The surface that the binder covered on its target, an FHA domain-containing protein, was a patch of strands and adjoining loops where aromatic side chains lay among charged ones. The binder was a helical minibinder of 78 residues. Every structure and outcome described here was predicted by computer, and none was measured.

Target sequence: MSVTFVMEFSDGQRVESSGSGVVGRNPVVHTPGTEFDDPASVELITVADDAKSVSRTHLAFGRYDDVFWVMDLGSANGTTITYPGEGTFACDPNTRHEVDPGSIVRFGNSSFVLSRR

Starting binder sequence: NLADLSTEEKVEVLKRRIREFIAEFRKMKGSTKEFQFALQRLQRALRKELGVTEEEHEEFERIFSEFAIPFVKELERQ

Predicted complex (target, then binder):
Amino acid sequence: MSVTFVMEFSDGQRVESSGSGVVGRNPVVHTPGTEFDDPASVELITVADDAKSVSRTHLAFGRYDDVFWVMDLGSANGTTITYPGEGTFACDPNTRHEVDPGSIVRFGNSSFVLSRR
Amino acid sequence: NLADLSTEEKVEVLKRRIREFIAEFRKMKGSTKEFQFALQRLQRALRKELGVTEEEHEEFERIFSEFAIPFVKELERQ
């Protein structure tokens, strides 16, 4: 049982999911509305954002069982998910949204592609 | 092919499928988070099956919310 999720960011970062975390221009852990299953392993992922289109702490991510999820944290520009063959869905703020392998998560001018290993 | 239905007919199929989904979910005694994920999966599936157009998209989303909100409140009371 070795499902591993990988986030490949548009800035070139490749991050394997070790649990949960936050993504942003300058992210912090204690963001209102986040609900982490294991706060001891929360990752902080900083993305390059020359256009200042990404909020300081833009979105959270994590796992619930075998489901990878994202949560927009009330960001200025929002978060969308494009599922393979299904088009794009806007995330409701502060709501966990399932992300399938192969999907693209966009936040500001940044994005990551989710894959499964 | 369900994509050939009129907008009114698509709405009636949508409402029926949501009611059926909620009834089945009650039997499963799932959490609010599990309901949200399962509802998101149903929404994606029905949008594809019914061939929901860009013009129909907002009404489709509104109808889903009309059923989801009361059920979420019900789950939170339990």

At the start, the binder met this surface with its second helix. Its F37 sat against target strand residues Y64, V67 and W69, while its K33, Q40, R41, R44 and R47 reached loop residues between the target's Y83 and D100. Each mutant was made from, and compared with, the best design so far, called the parent. All swaps were in the binder.

The first mutant, R41A+R44K, ranked worse than the parent. In helix 2, R41 had formed a salt bridge with target E98, and R44 had paired with target E86 and D100 while resting against Y83 and F89. The mutant could not be placed reliably on the target. Alanine removes a charge, and lysine keeps one but lacks arginine's flat hydrogen-bonding head, so either swap may have been responsible. Neither was kept.

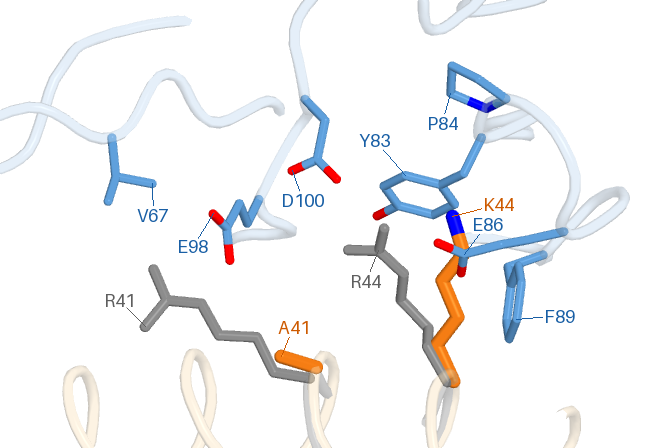
R41A+R44K on the parent's pose, with old side chains in gray, new ones in orange and target residues, including E86, E98 and D100, in blue. Dashes in these pictures mark polar contacts in a single prediction; the text goes by what most predictions agree on, which may be fewer bonds.

K33V scored far above the parent and took its place. The lysine, in helix 2, had lain against target R96, bringing like charges together. Valine kept the contact with R96 and also touched target Y64. The gain probably came from relieving that repulsion and offering the tyrosine ring a compact nonpolar neighbor.

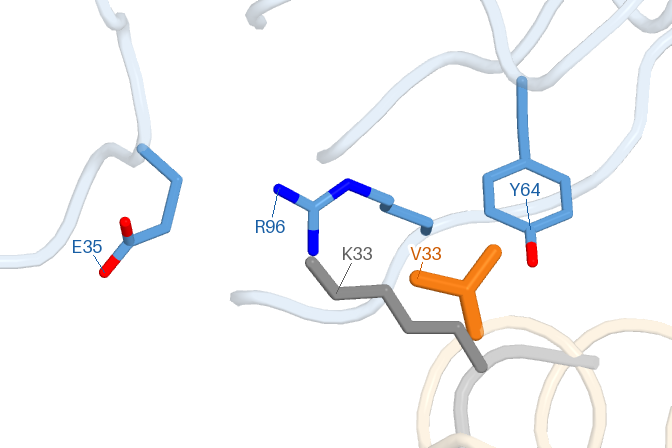
K33V beside target Y64 and R96.

S31P left the ranking essentially unchanged and was not carried forward. This binder loop residue only grazed target Y64, whether as serine or as proline. Proline restricts the backbone, but any stiffening brought no evident benefit here.

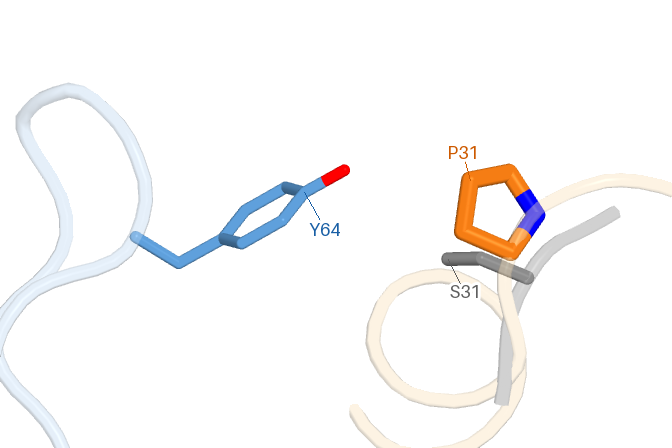
S31P with target Y64.

R44Q+R47Y was predicted to weaken binding greatly, and the parent stayed. Glutamine removed the charge that R44 had offered target E86 and D100. Tyrosine replaced a helix 2 arginine that had leaned on target F89 and hydrogen-bonded to the backbone of T88. The lost salt bridges were a plausible cause, but no dependable bound structure emerged, and the effects of the swaps could not be separated.

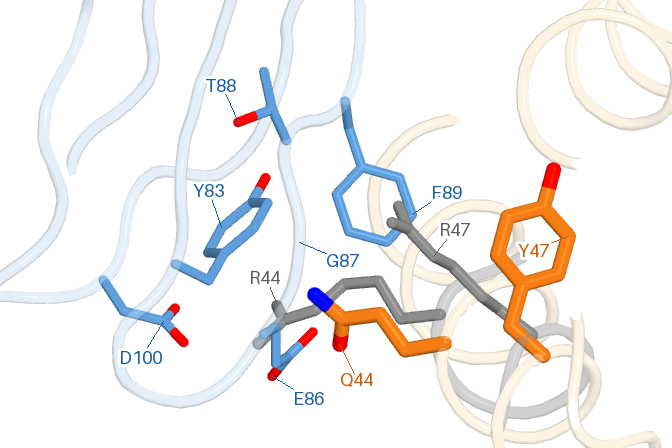
R44Q+R47Y on the parent's pose, with target E86, T88, F89 and D100.

E61Q+A68R, in helix 3, ranked far better and became the parent, with K33V retained. Q61 preserved the glutamate's hydrogen bond to the backbone of target A90 and also packed against that residue. Where A68 had made no consistent contact, R68 formed a salt bridge with target D92. Meanwhile, binder Q40 gained a hydrogen bond to target Y83 and lost one to the backbone of R96. The new charge pair was an attractive explanation, although neither swap was tested alone.

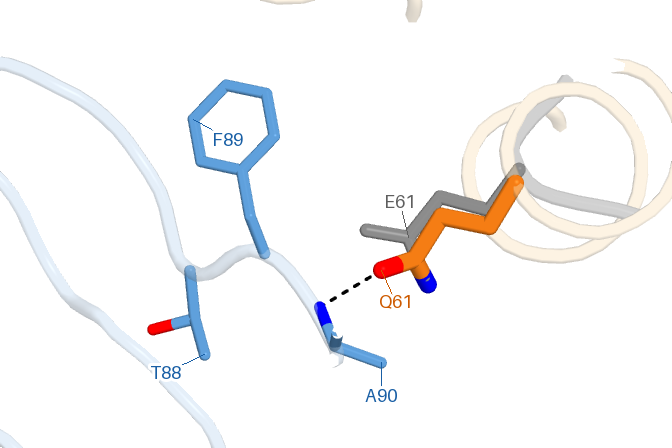
E61Q near target T88, F89 and A90.

Q36F+Q40N scored below the new parent and was dropped. In helix 2, F36 still lay against target T95 and R96, but could not reproduce the glutamine's hydrogen bond to the R96 backbone. The shorter N40 bonded to target Y83 and H97, but no longer packed against H97 or reached the backbone of E98. Binder F37 also lost touch with target R96, and binder R47 with target G87. Poorer anchoring to the target's backbone, through either swap, may have accounted for the decline.

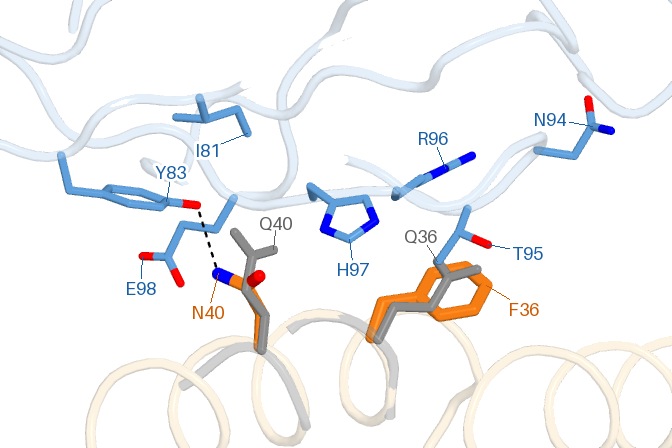
Q36F+Q40N among target Y83, T95, R96, H97 and E98.

Q40L was predicted to diminish binding and was set aside. Leucine fitted against target H97 and E98, but gave up the glutamine's hydrogen bonds to Y83, H97 and the E98 backbone. Since the side chains are similar in size, the result suggested that this site rewarded polar bonding more than simple filling.

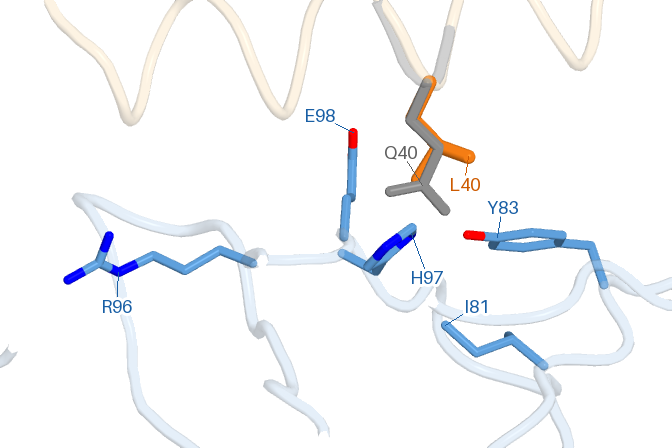
Q40L with target Y83, H97 and E98.

With R44N, the design ranked far worse, so the arginine stayed. The short, neutral asparagine hydrogen-bonded to target E98, in place of arginine's salt bridges to E86 and D100 and its packing against Y83 and F89. The binder also shifted: its R47 took up contacts with target Y83 and E86, while its V33, Q36 and F37 slipped off target Y64, T95 and V67, respectively. R44 therefore appeared to help hold the whole helix in position.

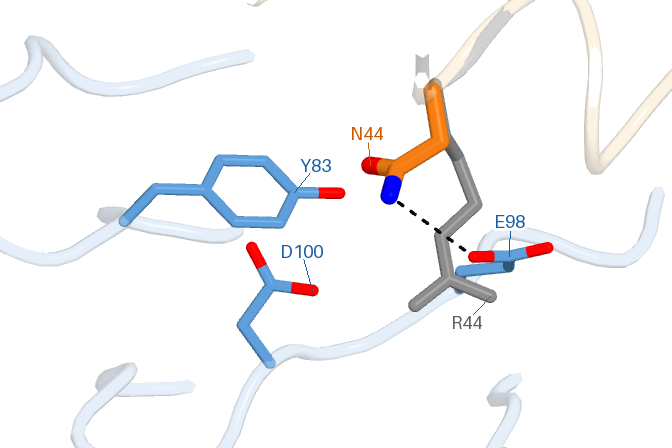
R44N with target Y83, E98 and D100, the parent overlaid on the mutant's pose.

Q40K+Q61I scored far below the parent and was discarded. It replaced the amide that had bonded to target Y83, H97 and E98, along with the one that had bonded to the backbone of target A90. Lysine cannot accept hydrogen bonds as glutamine does, and the isoleucine side chain makes none. Both changes could have hurt, but the mutant's placement was too uncertain to reveal new contacts.

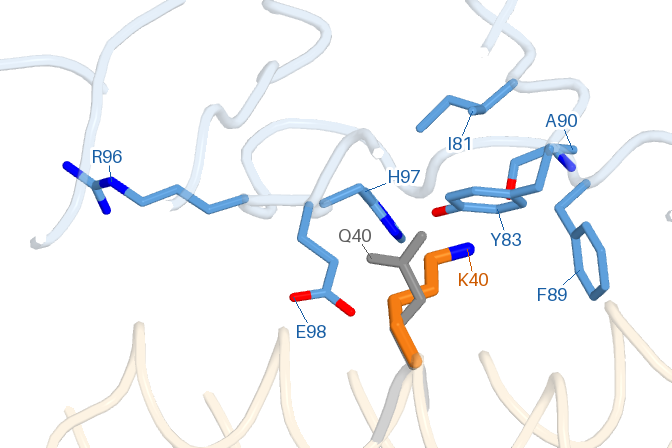
Q40K on the parent's pose, with target Y83, H97 and E98.

For R44H, the prediction was much weaker binding, and the parent was retained. No trustworthy pose was found. Histidine is shorter than arginine and mostly uncharged at neutral pH, so it presumably could not bridge target E86 and D100, whatever its ring might have offered Y83 and F89.

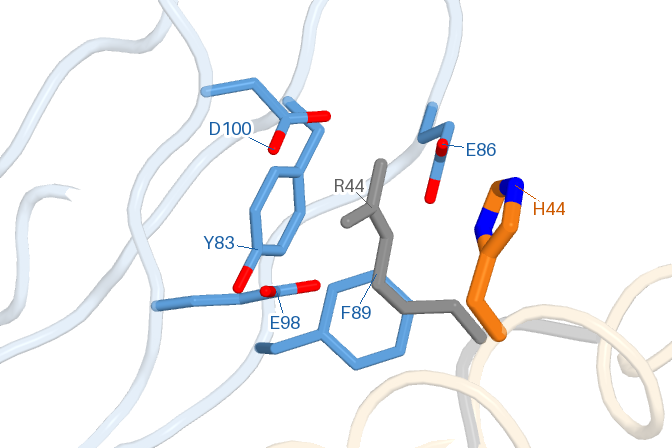
R44H on the parent's pose, with target Y83, E86, F89 and D100.

F37R ranked far worse and was not kept. The phenylalanine had nestled among target Y64, V67, W69, R96 and E98. Arginine still touched Y64 and gained a salt bridge with E98, but lost V67, W69 and R96, while binder Q40 lost its hydrogen bond to target H97. A new charge pair was apparently poor compensation for taking a ring out of a largely hydrophobic site.

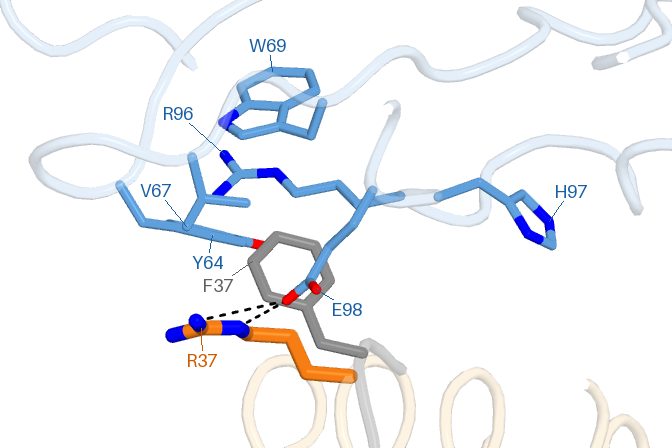
F37R among target Y64, V67, W69 and E98.

H57L, in helix 3, scored below the parent, which remained in place. Histidine had hydrogen-bonded to the backbone of target T88, whereas leucine merely brushed that residue. Binder Q61 picked up a bond to the T88 backbone but stopped packing against target A90, a rearrangement that seemingly did not cover the loss.

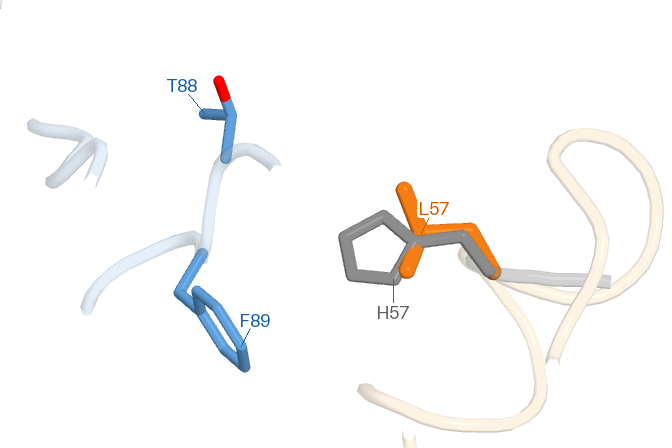
H57L near target T88 and F89.

R47F was predicted to strengthen binding, and it joined K33V, E61Q and A68R in the parent. Phenylalanine kept the contact with target F89 but gave up arginine's contact with G87 and its bond to the T88 backbone. Elsewhere, binder S31 and E34 gained hydrogen bonds to target Y64, binder H57 lost its bond to target T88, and binder Q61 ceased to pack against target A90. An aromatic partner may have suited F89 better, although these mixed changes did not establish the cause.

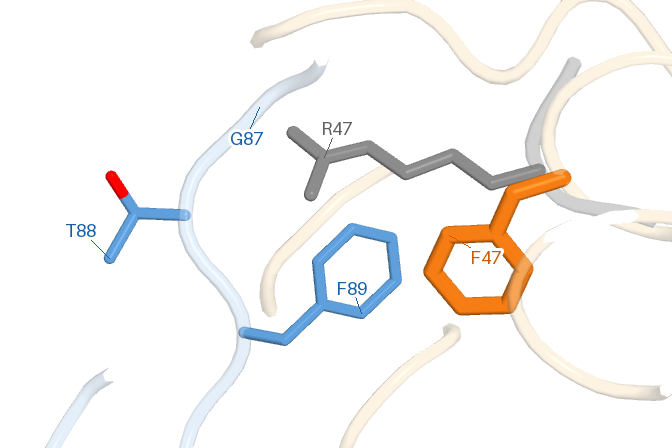
R47F beside target G87, T88 and F89.

Q40N on its own scored level with this parent and was not adopted. Asparagine bonded to target Y83 and the E98 backbone but let go of H97, and binder F37 lost contact with target R96. A shorter amide thus seemed adequate. This cast suspicion on Q36F in the earlier double mutant, though the parent had changed in between.

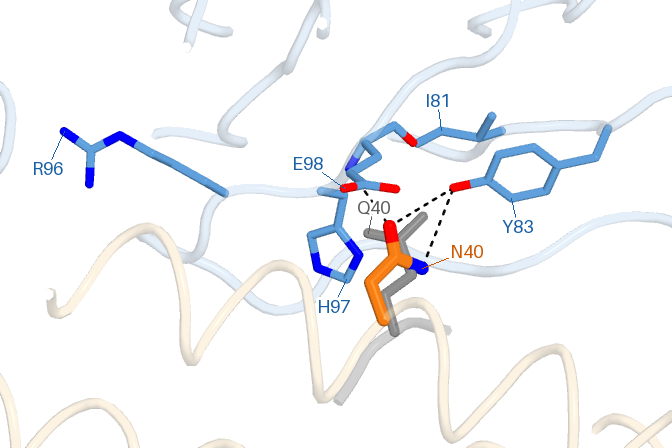
Q40N with target Y83, H97 and E98.

Q36E made no appreciable difference to the ranking, so glutamine stayed. Glutamate preserved the contact with target T95 and the bond to the R96 backbone, and added a salt bridge with R96. Binder R68 gained contacts with target T95 and H97, but binder S31 and E34 lost their bonds to target Y64. The gains and losses may have cancelled.

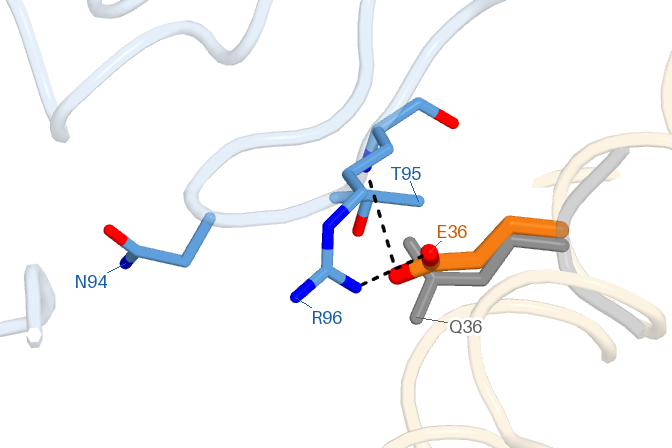
Q36E near target N94, T95 and R96.

Q61M ranked worse than the parent and was left out. Glutamine had hydrogen-bonded to the backbone at target T88 and A90 while touching F89. Methionine packed against F89 and A90 without those bonds. Although binder H57 regained its bond to target T88, binder S31 lost its own to target Y64. The exposed backbone of this target loop seemed to prefer a polar partner.

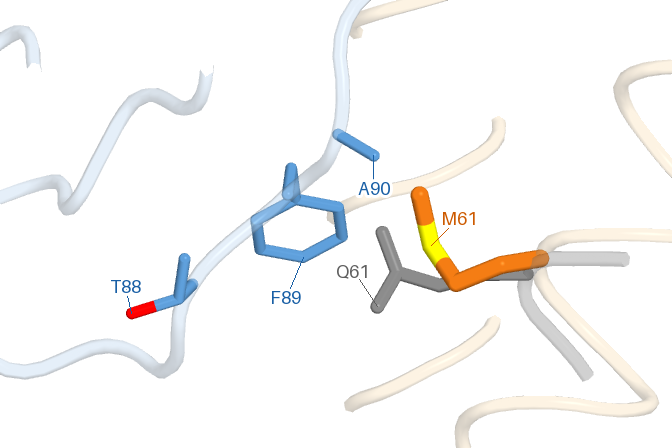
Q61M beside target T88, F89 and A90.

The best design overall carried K33V+R47F+E61Q+A68R. It ranked far better than the start, and its interface was predicted with confidence.

Final binder sequence: NLADLSTEEKVEVLKRRIREFIAEFRKMKGSTVEFQFALQRLQRALFKELGVTEEEHEEFQRIFSEFRIPFVKELERQ

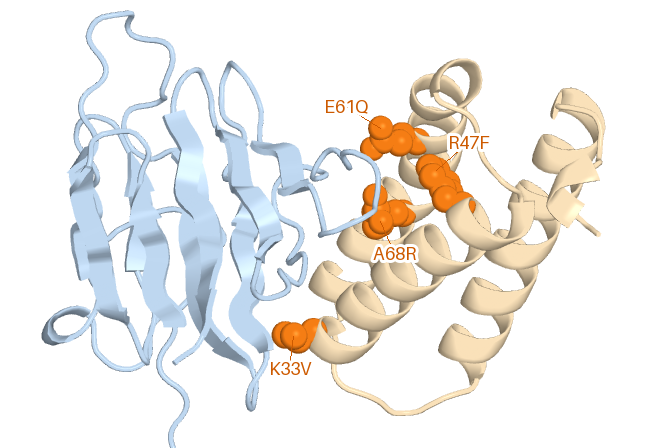
The final complex, with the target in pale blue, the binder in pale orange and the side chains that differ from the start as orange spheres.

For this target, the predictions favored a binder anchored through helix 2. That meant an aromatic ring at position 37 against target Y64, V67 and W69, an amide at 40 to bond with target Y83 and the loop around H97 and E98, and arginine at 44 to span target E86 and D100. Around these, they favored a small nonpolar residue at 33 and phenylalanine at 47, beside target F89. Glutamine or glutamate served at 36, and R41 paired with target E98, though it was never changed alone. In helix 3, the preferred combination was glutamine at 61 facing the target's loop backbone and arginine at 68 facing target D92, with histidine preferred to leucine at 57. The predictions argued against a positive charge at 33 next to target R96, arginine at 37, shorter neutral residues at 44, and trading the hydrogen-bonding side chains at 40, 57 or 61 for nonpolar bulk.